Student: Arginine stands out at this site on the bacterial toxin RelG, turning up in helix, strand and loop alike.

The target is: MAYSISYHRLVKSEDIPKLDSAIKTRIKKAIETRLMVAPEKYGEPLRKTLKGYWKLRVGDYRVVFRVEGDEITVLGIRHRRDIYKVMTEGRTQR

The starting minibinder is: MKNLTIDELEKKIDKLLGDDEEYQYDDEYYEDEKTGDEMIEVKFKRVGGEPLSGGIFNLNDEEELEKAKEKLIEIIKLIEYKLKNR

Folding the sequences together gives this model.
């Protein structure tokens, strides 16, 4: 079964524009060849306040996502040092 | 690798592994529920497999921070070994 992918509004408006072209290309490839192919094989489940979400490592960056059926929602793409704070400050809904 | 920071050690790991198809490294930063301290969990494993090395460390504790660095250095050496001998 193929996965569909959608992006949180702030991923499009804030996260992606901040990426330089080299890491953006690596992240795009990782999403297409790993995340959309086998999200739970390549991803790692998050713990604590982010339990229920997953992350994919691409260099120094993390792609945080959720899987619901055949749909993947990307909620954050940030540097590994920033991603936890960004996610807990508003990306996970109330 | 004497005085490298956690960040510098993680950059070395990325340089060595890149987007390797067989092995992966992962880190997770979080807050300890009891103390609010800054924590890190690190893991090195085969993709889809059991951890080969890793640990959980409290970054607000100097001794724990040094142990985290030692673990990352160990992981770097393990990556080098695995990649050379594949």
């Amino acid at each position: 079964m193929a996965y569909s992918i959608s992006y949180h509004r702030l991923v499009k408006s804030e996260d992606i524009p901040k990426l330089d072209s080299a890491i953006k290309t690596r992240i795009k490839k990782a999403i297409e060849t790993r995340l959309m192919v086998a999200p739970e094989k390549y991803g790692e489940p998050l713990r604590k306040t982010l339990k229920g979400y997953w992350k994919l490592r691409v260099g120094d960056y993390r792609v945080v996502f959720r899987v619901e059926g055949d749909e993947i929602t990307v909620l954050g793409i940030r540097h590994r040092r920033d991603i936890y704070k960004v996610m807990t400050e508003g990306r996970t809904q109330r | 690798m004497k005085n490298l920071t956690i960040d510098e050690l993680e950059k070395k790991i990325d340089k060595l592994l890149g987007d390797d198809e067989e092995y992966q490294y992962d880190d997770e930063y979080y807050e300890d529920e009891k103390t609010g301290d800054e924590m890190i969990e690190v893991k090195f494993k085969r993709v889809g497999g059991e951890p080969l090395s890793g640990g959980i460390f409290n970054l607000n504790d100097e001794e724990e921070l040094e142990k985290a660095k030692e673990k990352l250095i160990e992981i770097i050496k393990l990556i080098e070994y695995k990649l050379k001998n594949r």

How are its mutants judged?

Tutor: All structures and binding effects here come from computation, and none is measured. Each mutant is made from the running best and compared with it.

Student: Binder E10, in the first helix, lies against target R80 and forms a salt bridge with it. What does E10D do?

Tutor: Predicted affinity is about the same, so E10 stays. The shorter acid keeps R80 and pairs with target R57, but also approaches target D60, so attraction and repulsion may cancel.

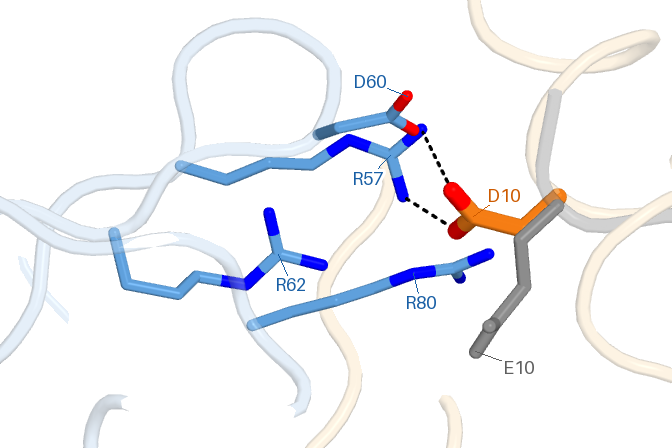
E10D, with the old side chain gray, the new one orange, and target R57, D60, R62 and R80 blue. The close-ups each come from a single predicted structure, whose polar contacts are dashed; the text counts only contacts that most of the models share.

Student: On that helix, D7 pairs with target R80 and R81. What about D7W?

Tutor: It is predicted to impair binding. No reliable bound structure emerges, but tryptophan cannot replace those salt bridges, which is the likely cost.

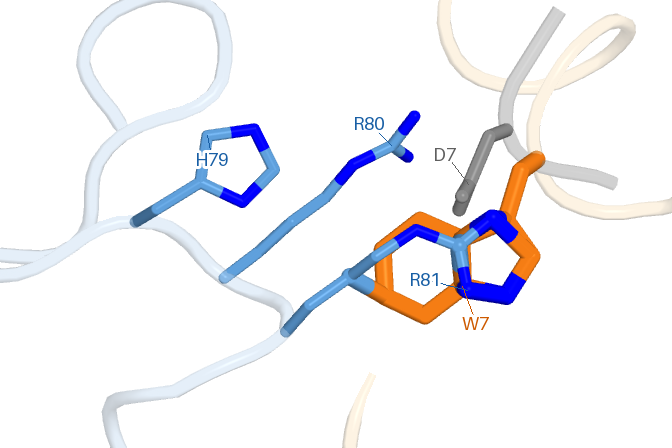
D7W beside target H79, R80 and R81.

Student: D27, in the binder's first strand, forms a salt bridge with target R62 and a backbone hydrogen bond to target K55. And D27Y?

Tutor: Computed binding goes down sharply, and the binder's placement becomes uncertain. A bulky, neutral ring probably suits these positive neighbours poorly.

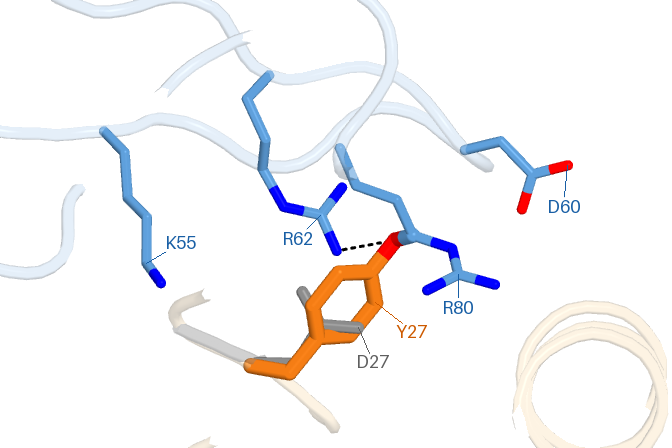
D27Y with target K55, D60, R62 and R80.

Student: Further along, Y30 rests against target K48 and Y84. How does Y30W fare?

Tutor: The prediction is essentially unchanged, and tyrosine stays. Tryptophan touches Y84 but not K48, so the larger ring seems to add nothing.

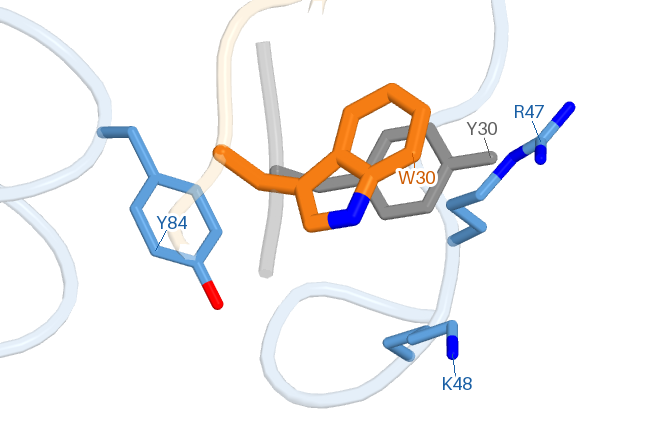
Y30W near target R47, K48 and Y84.

Student: In that strand, Y25 touches target R57, while E28 contacts target L46 and R47 and hydrogen-bonds to the latter's backbone. Binder loop residue L59 has no lasting contact. What of Y25F/E28Q/L59I?

Tutor: It comes out level in the prediction and is not kept. F25 only grazes R57, Q28 retains just L46, and I59 still has no partner. The lost contacts may matter little, though combined mutations can mask each other.

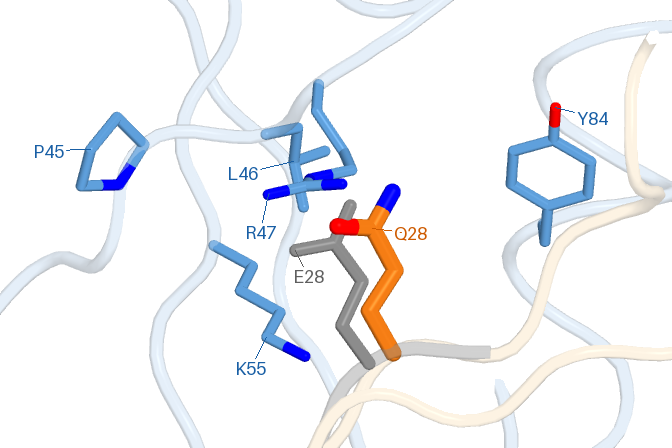
E28Q with target L46, R47, K55 and Y84.

Student: Binder helix residue D14 pairs with target R26 and R57 and lies against G59. What happens with D14I?

Tutor: Predicted affinity is lower, with no dependable arrangement to inspect. Isoleucine presumably leaves those arginines short of a countercharge.

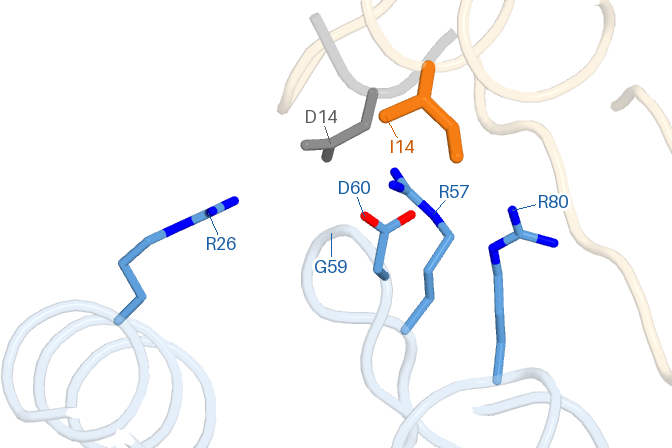
D14I among target R26, R57, G59 and D60.

Student: Binder D26 sits against target E44, a like charge, while the second strand's K45 pairs with that glutamate. Binder E28 still meets target L46 and R47. What does D26T/E28W/K45N do?

Tutor: It is predicted to improve binding and becomes the running best. W28 nestles among target L46, L50, K55, V64, I83 and Y84, a largely hydrophobic patch suited to a broad ring. T26 touches E44 without repulsion, and N45 hardly reaches it. Burial and charge relief could both help, but this mutant cannot separate them.

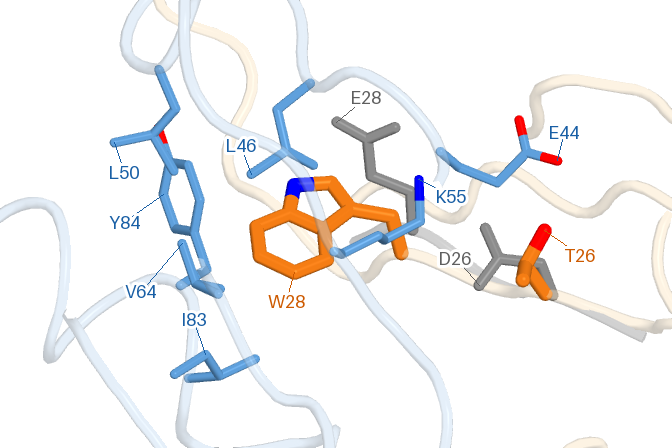
E28W and D26T with target E44, L46, L50, V64, I83 and Y84.

Student: What if W28E alone returns glutamate to that patch?

Tutor: It comes out far behind in the prediction. Glutamate keeps only target L46 from the patch. This isolates W28 as a major contributor, probably because it buries nonpolar surface, and it stays.

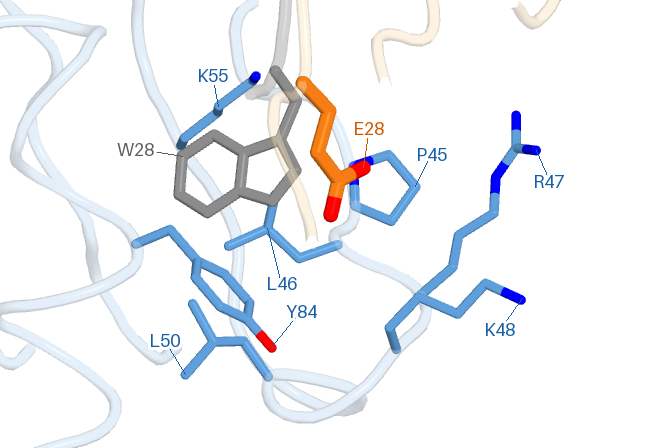
W28E beside target L46, L50, K55 and Y84.

Student: In the binder's loops, D19 pairs with target R26 and bonds through its backbone to target R34. E33 hydrogen-bonds to target T49, and V47 touches target K41 and Y42. How about D19Q/E33S/V47E?

Tutor: Computed binding falls a long way. Q19 bonds to target R34 and the R57 backbone but loses the salt bridge, S33 lets go of T49, and E47 keeps only K41. Any of these losses could contribute.

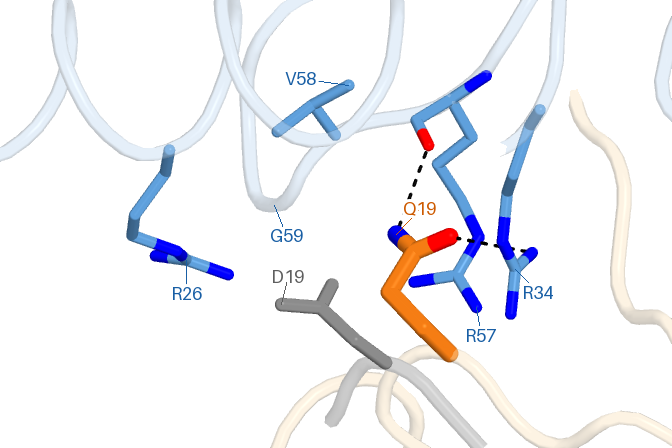
D19Q with target R26, R34 and R57.

Student: Back on the first strand, Y29 leans on target R80 and R81. And Y29L?

Tutor: Predicted affinity is much higher, making this the running best. Leucine touches the same arginines, while binder D7 regains its salt bridge to R80 and binder D27 and W28 add contacts with target R62. Perhaps the smaller side chain lets the strand settle better, since its own contacts do not explain the gain.

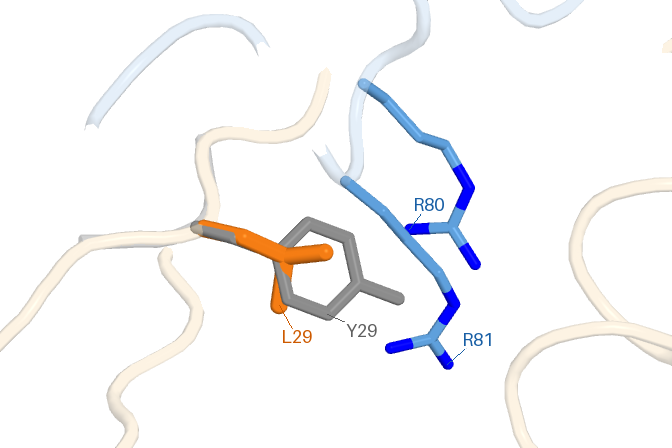
Y29L against target R80 and R81.

Student: The backbone of binder loop residue G18 hydrogen-bonds to target R57. What does G18R do?

Tutor: It is predicted to impair binding severely. That bond disappears and the new arginine sits near target R26, so repulsion is a likely cause, perhaps along with lost glycine flexibility.

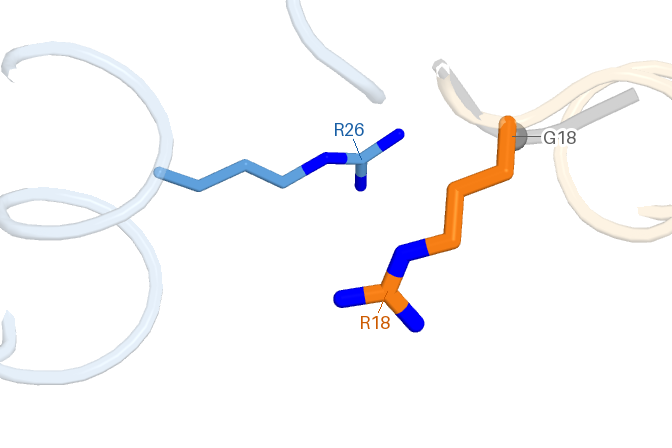
G18R near target R26.

Student: Next door, D19 still holds target R26 and R34. What about D19K by itself?

Tutor: Computed binding goes down steeply. Lysine finds no stable partner, and binder D14 and G18 lose links to target R26 and R57 respectively. Reversing the charge appears to unsettle the neighbourhood.

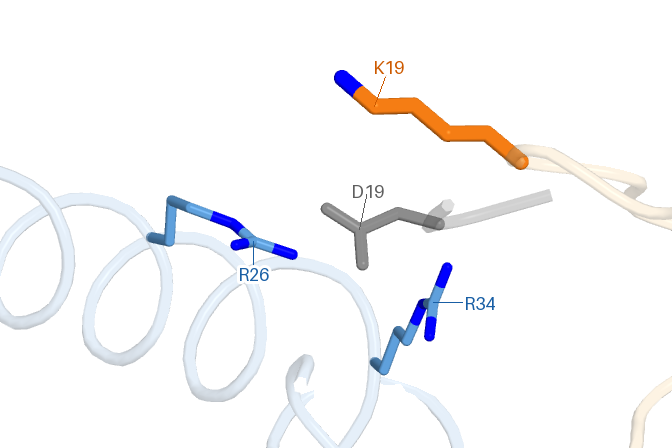
D19K with target R26 and R34.

Student: And D14W, at the helix position that pairs with target R26 and R57?

Tutor: This mutant lands far behind in the prediction. Tryptophan lies against R57, but both salt bridges vanish, as do backbone bonds from binder G18 and D19. Together with D14I, it suggests that nonpolar bulk cannot substitute for charge here.

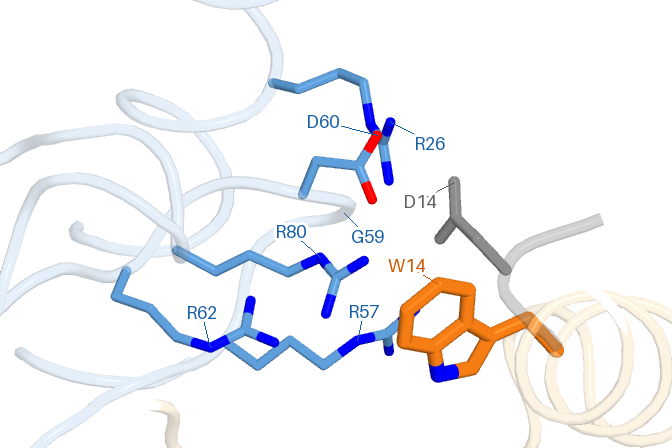
D14W among target R26, R57, G59 and D60.

Student: Binder helix residue I6 grazes target R80, D14 has those salt bridges, and Y25 bonds through its backbone to target R57. How does I6Y/D14Q/Y25E fare?

Tutor: Predicted affinity is far lower, and no trustworthy complex emerges. Losing the D14 charge fits the earlier mutants, but the other mutations may share the blame.

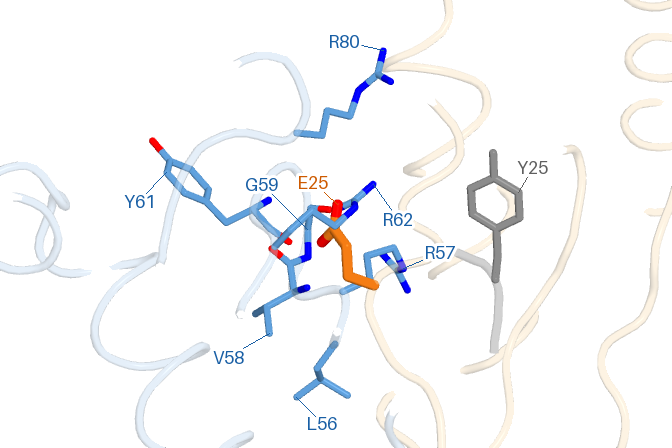
Y25E, laid onto the earlier design's pose, with target L56, R57, V58 and Y61.

Student: Binder loop residue D20 makes a backbone bond to target R34, D27 now pairs with target R62 and R80, and Y30 touches target Y84. What of D20R/D27L/Y30L?

Tutor: A large drop in binding is predicted, with the geometry left unresolved. Removing acids and adding arginine plausibly works against so positive a surface, though no single mutation is isolated.

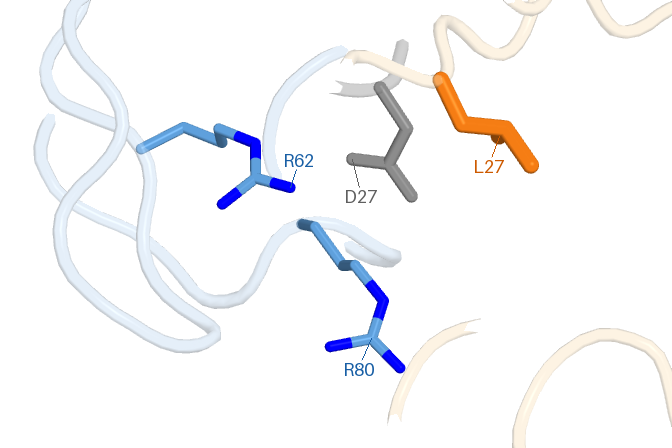
D27L beside target R62 and R80.

Student: D27 has those same partners, L29 rests on target R80 and R81, and E38, in the binder's second strand, pairs with R81. What about D27E/L29R/E38M?

Tutor: Computed binding is much weaker, again without a reliable placement. Arginine at binder position 29 might repel the target's arginines, but the longer acid at 27 or the lost charge at 38 could also matter.

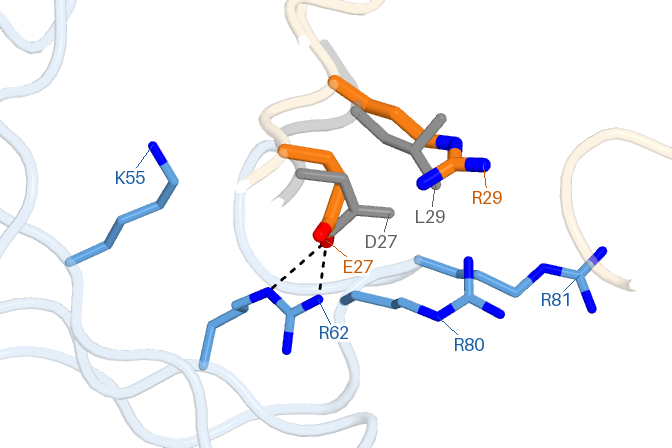
D27E and L29R with target K55, R62, R80 and R81.

Student: What does D19E do, where the binder's aspartate meets target R26 and R34?

Tutor: It comes out ahead in the prediction and becomes the running best. Glutamate keeps both interactions. Elsewhere, binder E10 gains a salt bridge to target R62, while binder E38 loses its own to target R81. Extra reach may ease the pairing with R26, though the contacts do not settle it.

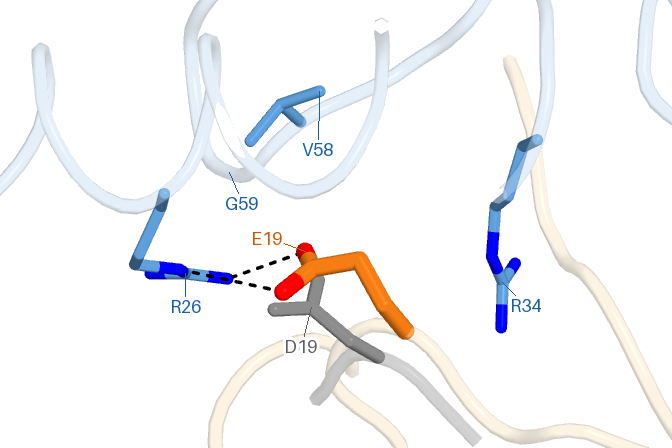
D19E near target R26, R34, V58 and G59.

Student: I56, in the binder's third strand, only brushes target R47. And I56P?

Tutor: It is predicted to impair binding greatly. Proline makes no lasting contact, and binder W28 loses touch with target R62 and V64. Lacking a backbone NH, proline may distort the sheet that positions the tryptophan.

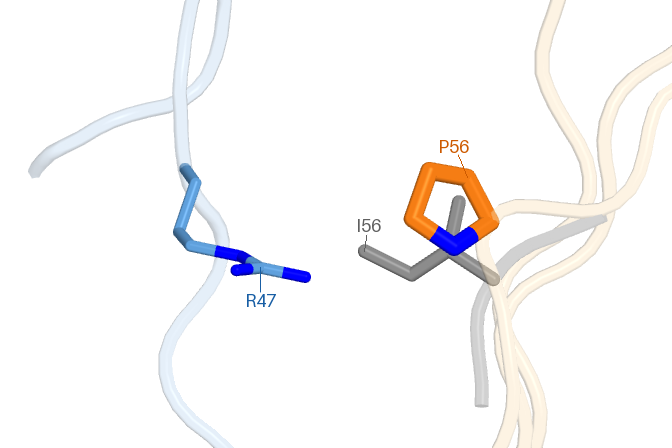
I56P beside target R47.

Student: Which design is best overall?

Tutor: The one carrying D19E/D26T/E28W/Y29L/K45N, with a confidently modelled interface and predicted affinity far above that of the start.

Its sequence is: MKNLTIDELEKKIDKLLGEDEEYQYTDWLYEDEKTGDEMIEVKFNRVGGEPLSGGIFNLNDEEELEKAKEKLIEIIKLIEYKLKNR

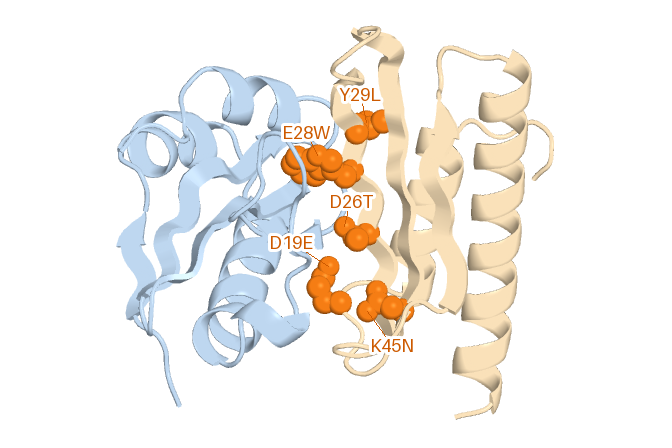
The whole final complex, with the target pale blue, the binder pale orange, and side chains that differ from the start as orange spheres.

Student: So what does RelG want from a binder?

Tutor: The predictions favor a strand with hydrophobic anchors, supported by acids. Binder position 28 suits a large aromatic ring against target L46, L50, V64, I83 and Y84, while position 29 does better with leucine than tyrosine against target R80 and R81. Acids at binder positions 7, 14, 19 and 27 meet the target's arginines, with glutamate preferred at 19. Positions 10 and 30 tolerate the conservative swaps tried, and the separate value of T26 and N45 is unknown. The predictions argue against trading those acids for hydrophobic side chains, putting positive charge at 18 or 19 near target R26, and placing proline in the supporting strand.